Reading substitutions in an antibody Fv against acyl carrier protein

The target, a bacterial acyl carrier protein: MTLQDVLKEAFNMKDSEYTDAQSLMQLEDWDSMNHMVFITQLEEVFGVELSGDEIISLETIGDVKKLLDRKGKTEKI

The starting Fv: VH: EVQLVESGGSVVQPGRALRLSCAASGINFPRSAMYWVRQAPGKGLEWLGVIILIIDRTYYADSVKGRFTISRDNSKNTLYLQMNSLRIEDTAVYYCAKKWITPSGDRELKEVWGQGTTVTVSS VL: QSVLTQPRSVSGSPGQSVTISCTGTSSDVGVFDYVSWYQQHPGKAPKFMIYDFSKRASGVPDRFSGSKSGNTASLIISGLQAEDEADYYCSSEGSDLVTVFGGGTQLTVL

Co-folded model of the target and the binder:
Amino acid sequence: MTLQDVLKEAFNMKDSEYTDAQSLMQLEDWDSMNHMVFITQLEEVFGVELSGDEIISLETIGDVKKLLDRKGKTEKI
Amino acid sequence: EVQLVESGGSVVQPGRALRLSCAASGINFPRSAMYWVRQAPGKGLEWLGVIILIIDRTYYADSVKGRFTISRDNSKNTLYLQMNSLRIEDTAVYYCAKKWITPSGDRELKEVWGQGTTVTVSS
Amino acid sequence: QSVLTQPRSVSGSPGQSVTISCTGTSSDVGVFDYVSWYQQHPGKAPKFMIYDFSKRASGVPDRFSGSKSGNTASLIISGLQAEDEADYYCSSEGSDLVTVFGGGTQLTVL
Repeated sequence: MTLQDVLKEAFNMKDSEYTDAQSLMQLEDWDSMNHMVFITQLEEVFGVELSGDEIISLETIGDVKKLLDRKGKTEKI
Repeated sequence: EVQLVESGGSVVQPGRALRLSCAASGINFPRSAMYWVRQAPGKGLEWLGVIILIIDRTYYADSVKGRFTISRDNSKNTLYLQMNSLRIEDTAVYYCAKKWITPSGDRELKEVWGQGTTVTVSS
Repeated sequence: QSVLTQPRSVSGSPGQSVTISCTGTSSDVGVFDYVSWYQQHPGKAPKFMIYDFSKRASGVPDRFSGSKSGNTASLIISGLQAEDEADYYCSSEGSDLVTVFGGGTQLTVL
């Protein structure tokens, strides 16, 4: 699964919304439950564990890409 | 603007339980975390655990895992630390702290601490 | 188990610079992440100073700076003032993503 796939599954995200500037919380279907699903799936798919500081830092899709890059997980982005 | 006040610290006997509270005031940010830190007399800081508010996820230090539980009441804007099976070495000042990212533009990490509440475990 | 090692004490004269180190002991370079620095005066709560190795918290004077080299983070205090006399703690994520504090460094301004 790619990052785009994870976002589509968790948030019902449209292809046109897959941009670095897109706010996760501004996705139309966003709620706290699908945010939790997103974080859990992100950890599973990319083989990472996220701290509190990392989770609160994720405002946009671009932020998620930067975090994964920092953790050396760029192949599935 | 964000302020934290801890309460519930007291003198208790070993083996007892105690619940600490951390009342938060000011603006709530959805992407925030709250955590507990203690400091034994004359000692350094010891991180105890965190709750990530947006997803209600907790992490604990190994030293307290299984004995301490972090929870919250959103309607009261209050964080709790439930401490069970207290030991003499749990004697400390207990602080709560809150981290958050300012929305858009600036994207600063902010962090504030309460002034602490004292727990003394003695027979 | 993650451990952050700090010198027990450092000293400097007013106007000089000091460096306080924070070294990760259980991880390779790149696992030692998200270092923050805190200042604590006696009887007070810790004050948030530096995060993500080198970013100053709001309201922290420019004479406080942070850096990273390998598995060591540094807090640099230039232009020492008497009020800088305090305990300083680093914090970082361990390998299990649990936050740890260093043991603390007592700064004396002579």

The site spans helices and loops. It includes a largely nonpolar patch of target M25, W30, H35, M36, I39, I55 and I56, an acidic stretch of E49, D53, E54, E59 and D63, and the basic R70. VH covers the nonpolar patch and reaches several of the acids, while VL lies over E49, S51, E54 and R70. Residues are numbered sequentially along each chain, not by an antibody scheme.

All complexes here are modeled, and every binding outcome is a prediction drawn from them, not a measurement. Each mutant is compared with the parent sequence, meaning the best design up to that point.

What follows from V to G at position 31 of VL? This CDR-L1 valine has no steady contact with the target.

Result: Predicted binding is stronger, and the mutant becomes the parent sequence. The glycine makes no steady contact either, and VH I54 loses a backbone hydrogen bond to target S32, so the contacts do not explain the gain.

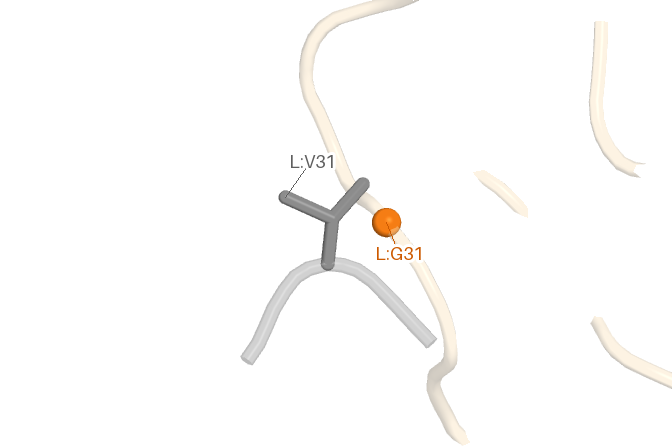
V to G at VL 31, with the old binder laid onto the new pose and no target residue near enough to draw; in close-ups the old side chain is gray, the new one orange and target residues blue. Dashes in these pictures mark polar contacts in a single prediction; only those that persist from model to model count as bonds in the text.

How does I to S at position 55 of VH fare? This CDR-H2 isoleucine rests against target H35, M36 and I55.

Result: The mutant is far less likely to bind, by the model, and is dropped. It cannot be placed on the target with confidence. A small, polar serine probably cannot replace the nonpolar surface that isoleucine buries here.

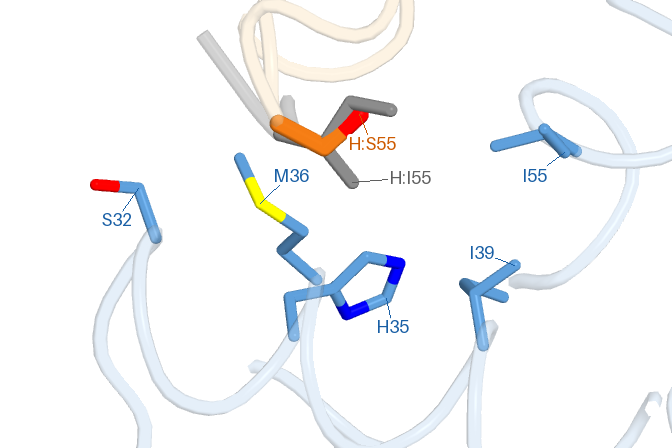
I to S at VH 55, with target S32, H35, M36, I39 and I55.

What about I to A at position 101 of VH, together with G to E at position 30 of VL? The isoleucine, in CDR-H3, lies against target I56, while the glycine has no steady contact.

Result: Predicted binding is greatly improved, and both substitutions enter the parent sequence. VH A101 only grazes target I56 and S57, but VH L109 now packs against D53 and I56, and VH R107 against D63. The smaller side chain may let CDR-H3 settle more closely. VL E30 lands near the like-charged target E49, which hardly suggests a benefit, but neither substitution is tested alone.

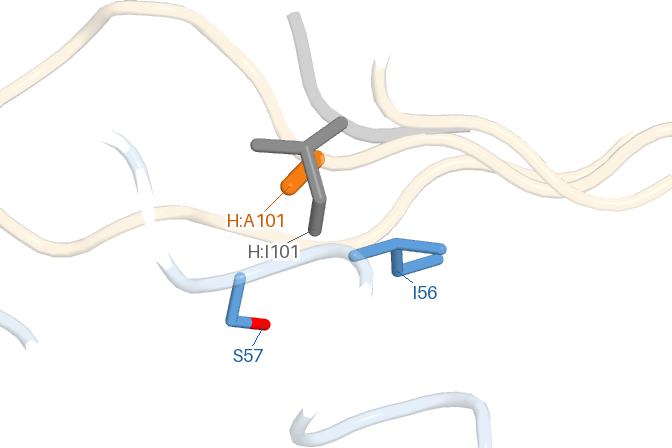
I to A at VH 101, with target I56 and S57.

Next, what comes of P to R at position 30 and R to G at position 107 of VH, with E to S at position 93 of VL? The proline touches target M25, and the arginine lies along E59 and forms a salt bridge with D63. The glutamate contacts target S51 and G52 and hydrogen-bonds to the backbone of G52 and D53, despite the nearby charge of D53.

Result: The combination is expected to reduce affinity, so the parent sequence stays. VH R30 reaches target M25 and W30, but VH G107 loses steady contact and VL S93 only brushes S51. The lost polar contacts may outweigh the added packing.

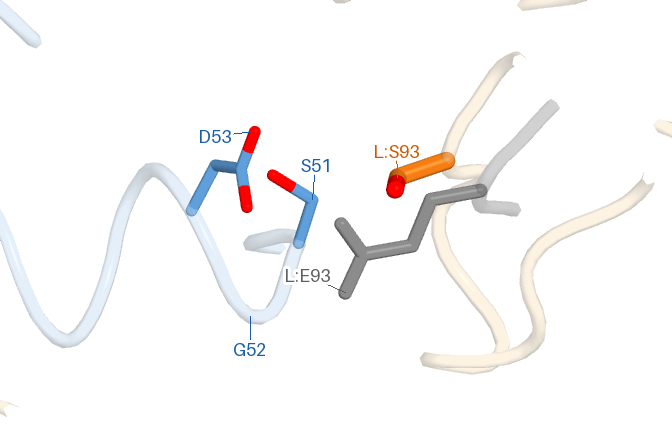
E to S at VL 93, with target S51, G52 and D53.

Consider P to V at position 30, R to E at position 31 and R to D at position 107, all in VH: how do they fare? P30 touches target M25, and R107 pairs with D63. R31 packs against target I56 and E59, hydrogen-bonding to the backbone of the first and forming a salt bridge with the second.

Result: Predicted binding is weaker, and the mutant is set aside. VH V30 scarcely reaches target M25, E31 contacts only M25, and D107 sits near the like-charged D63. VH I52 also loses target I55, and VL Y34 its packing on R70. Bringing acids to an acidic surface is a plausible cause.

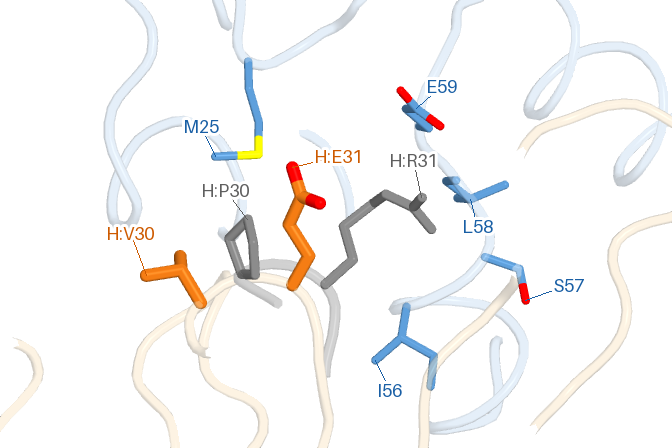
R to E at VH 31 and P to V at VH 30, with target M25 and I56 through E59.

What is the effect of I to L at position 52 of VH with Y to S at position 34 of VL? The isoleucine touches target I55. The tyrosine lies against target S51, E54 and R70 and hydrogen-bonds to E54.

Result: The pair is predicted to be damaging and is not kept. VH L52 shifts to target G52, and VL S34 just grazes D53. VH I54 regains its hydrogen bond to target S32, but VL D52 loses its salt bridge with R70 and VL L97 its contact with I55. Looser packing may be responsible, through either substitution.

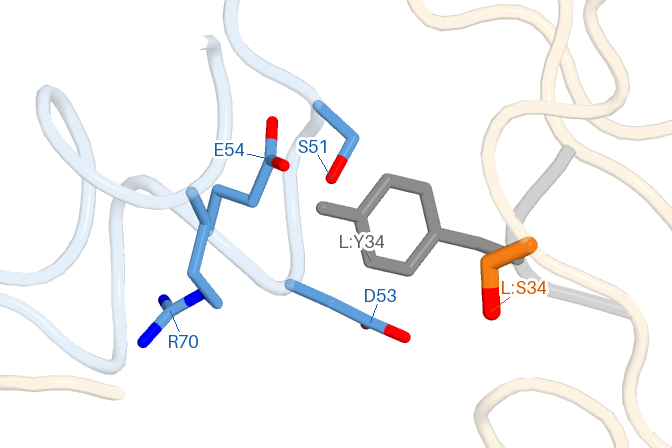
Y to S at VL 34, with target S51, D53, E54 and R70.

What does E to S at position 93 of VL do alone? This is the CDR-L3 glutamate that bonds to the backbone of target G52 and D53.

Result: Predicted binding is reduced, leaving the parent sequence in place. The serine has no steady contact. In this setting, the glutamate's hydrogen bonds seem to be worth more than its repulsion from target D53 costs.

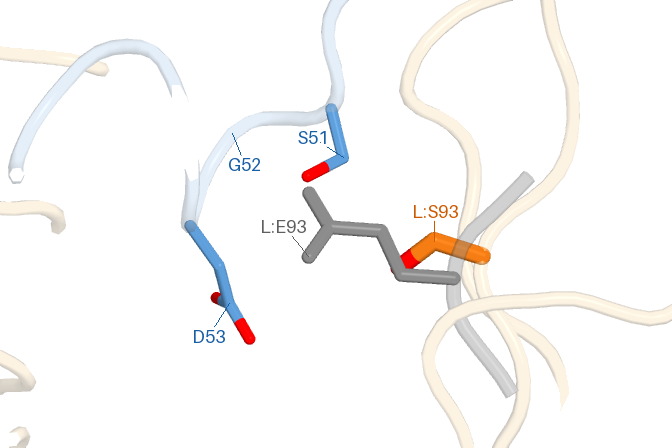
E to S at VL 93 as a single substitution, with target S51, G52 and D53.

And R to G at position 31 of VH? This CDR-H1 arginine bonds to the backbone of target I56 and pairs with E59.

Result: Predicted binding is essentially unchanged, and the parent sequence is retained. Glycine makes only glancing contact with target I56. The salt bridge may add little overall, as often happens when water competes for the charges.

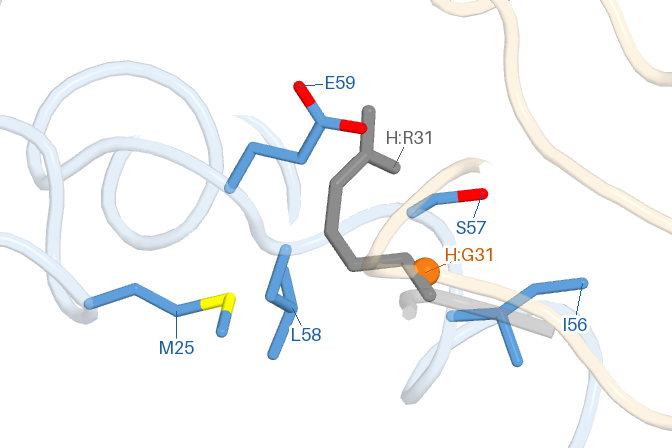
R to G at VH 31, with target M25 and I56 through E59.

What happens with N to T at position 28, R to K at position 57 and D to G at position 106, all in VH? Only the arginine has a steady contact, against target M36.

Result: By the model this mutant is less likely to bind, and it is discarded. VH K57 still touches target M36, T28 stays clear and G106 grazes S57. Both VH I52 and VL L97 lose target I55, hinting at a shift in fit that cannot be traced to one substitution.

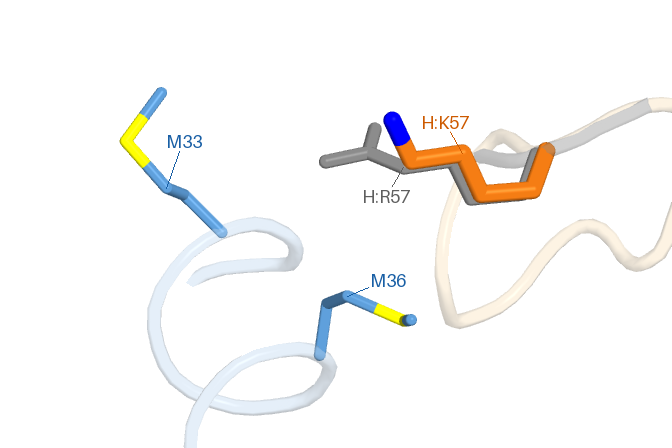
R to K at VH 57, with target M33 and M36.

How about R to S at position 107 of VH with Y to I at position 34 of VL? The arginine contacts target E59 and D63, and the tyrosine S51, E54 and R70.

Result: The pair is predicted to be tolerated, with no clear gain, so the parent sequence stands. VH S107 only brushes target S57, and VL I34 only S51 and D53. VH I52 loses target I55, and the salt bridge from VL D52 to R70 goes. The contacts do not explain why this costs so little, but neither original residue appears indispensable.

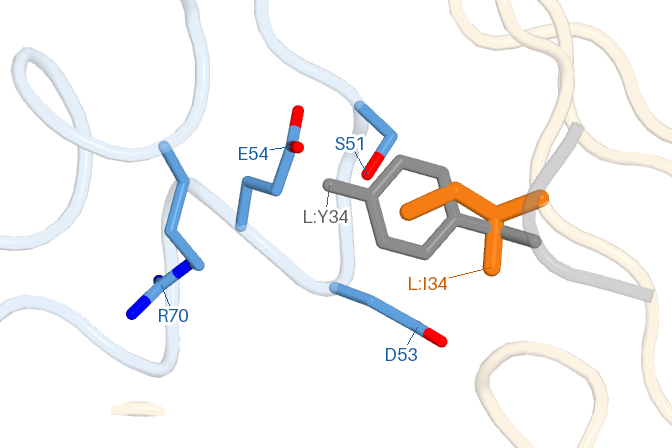
Y to I at VL 34, with target S51, D53, E54 and R70.

What does R to L at position 31 of VH bring? Again the arginine starts against target I56 and E59.

Result: Predicted binding stays about level, and the substitution is not adopted. Leucine packs against target M25, I56, L58 and E59, perhaps trading polar bonds for nonpolar contact of similar value.

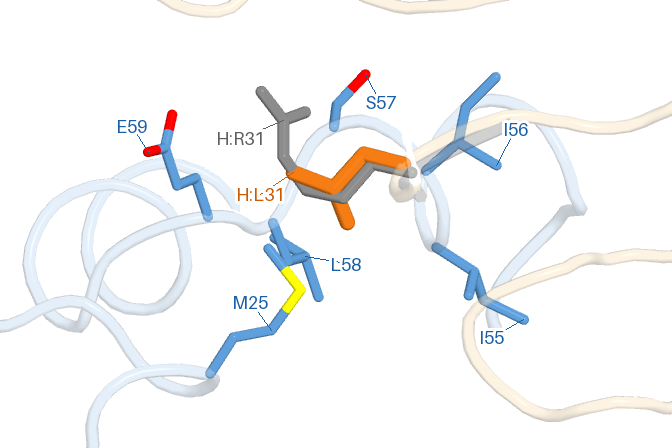
R to L at VH 31, with target M25 and I55 through E59.

What follows from A to L at position 33 and M to E at position 34 of VH, with E to S at position 93 of VL? The alanine scarcely reaches target I56, the methionine has no steady contact, and the glutamate bonds to the backbone of G52 and D53.

Result: The set is expected to enhance affinity, and all three join the parent sequence. VH L33 packs against target G52 and I56, and VL Y34 gains contact with D53. VH E34 makes no steady contact, and VL S93 just grazes target S51. Since that serine is unfavorable alone, the VH pair probably supplies the gain, plausibly through leucine filling space beside target I56.

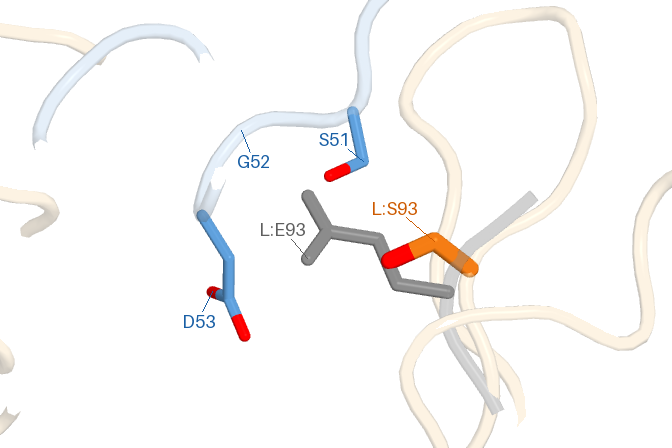
E to S at VL 93 in this triple mutant, with target S51, G52 and D53.

What about R to I at position 31 of VH? In this parent sequence, the arginine keeps its bonds to target I56 and E59.

Result: Predicted binding is weaker, so the arginine stays. Isoleucine contacts target M25, I56 and E59 without the polar bonds. Glycine and leucine also lack those bonds, so the cause may be isoleucine's branching near the backbone, or the changed parent sequence.

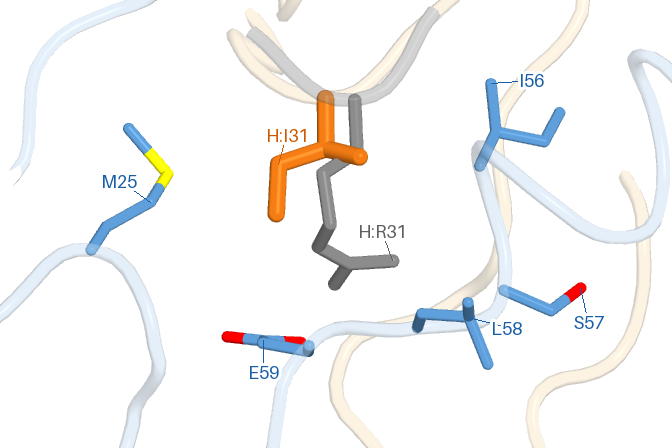
R to I at VH 31, with target M25 and I56 through E59.

How do R to V at position 31 and K to F at position 99 of VH fare together? The arginine engages target I56 and E59. The CDR-H3 lysine lies against target D53 and I56 and forms a salt bridge with D53.

Result: The pair is predicted to be severely damaging and is dropped. The model finds no reliable placement on the target. A bulky ring may leave target D53 without a charged partner, though the branched valine could contribute too.

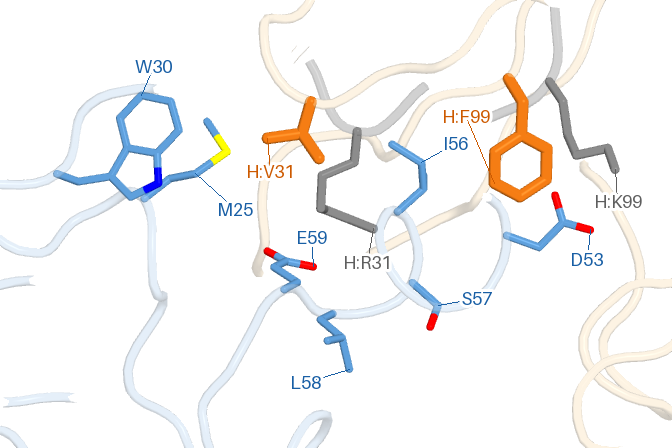
R to V at VH 31 and K to F at VH 99, with target M25, W30, D53 and I56 through E59.

What comes of I to V at position 55 and K to M at position 99 of VH, with Y to F at position 34 of VL? The isoleucine touches target H35 and M36, and the lysine pairs with D53. The tyrosine contacts target D53, E54 and R70, hydrogen-bonding to the latter two.

Result: Predicted binding is much weaker, and the parent sequence is kept. VH V55 and M99 retain their packing partners, but the salt bridge to target D53 is gone. VL F34 touches target D53 and E54 without hydrogen bonds, and VL D52 loses R70. Because the tyrosine is replaceable in an earlier mutant, the lost lysine charge is a leading suspect, although the shorter valine may also matter.

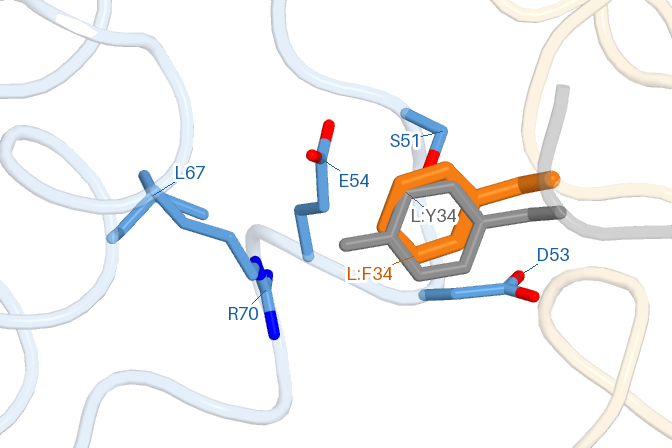
Y to F at VL 34, with target S51, D53, E54, L67 and R70.

The best design overall carries L33, E34 and A101 in VH and E30, G31 and S93 in VL. Its interface is modeled with confidence, and its predicted binding is far stronger than at the start.

Its sequence: VH: EVQLVESGGSVVQPGRALRLSCAASGINFPRSLEYWVRQAPGKGLEWLGVIILIIDRTYYADSVKGRFTISRDNSKNTLYLQMNSLRIEDTAVYYCAKKWATPSGDRELKEVWGQGTTVTVSS VL: QSVLTQPRSVSGSPGQSVTISCTGTSSDVEGFDYVSWYQQHPGKAPKFMIYDFSKRASGVPDRFSGSKSGNTASLIISGLQAEDEADYYCSSSGSDLVTVFGGGTQLTVL

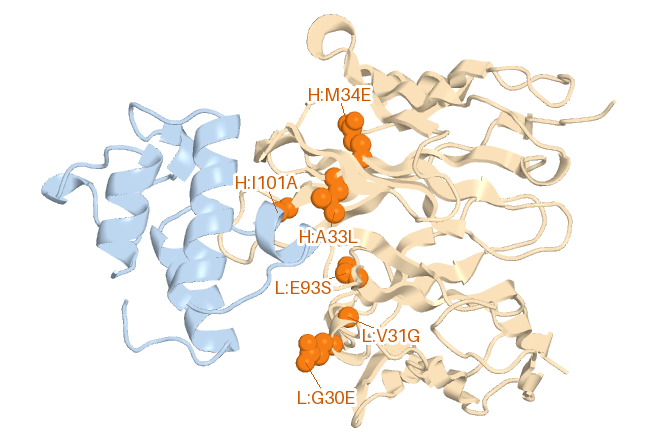
The whole final complex, with the target pale blue, the binder pale orange and side chains that differ from the start as orange spheres.

Against this target, the predictions favor nonpolar packing combined with a well-placed positive charge. They favor isoleucine at VH 55 against target H35 and M36, and lysine at VH 99 paired with D53, although the lysine is never changed alone. Around target I56 they favor leucine at VH 33 and a small residue at VH 101, with VH L109 packing close; this evidence also comes from combined substitutions.

VH R31, VH R107 and VL Y34 supply polar contacts to target E59, D63, E54 and R70, yet each can be replaced in some mutant with little predicted cost. The predictions argue against a small polar residue at VH 55, nonpolar replacements at VH 99, isoleucine and perhaps valine at VH 31, acids at VH 31 and 107 together, and serine at VL 93 without accompanying changes.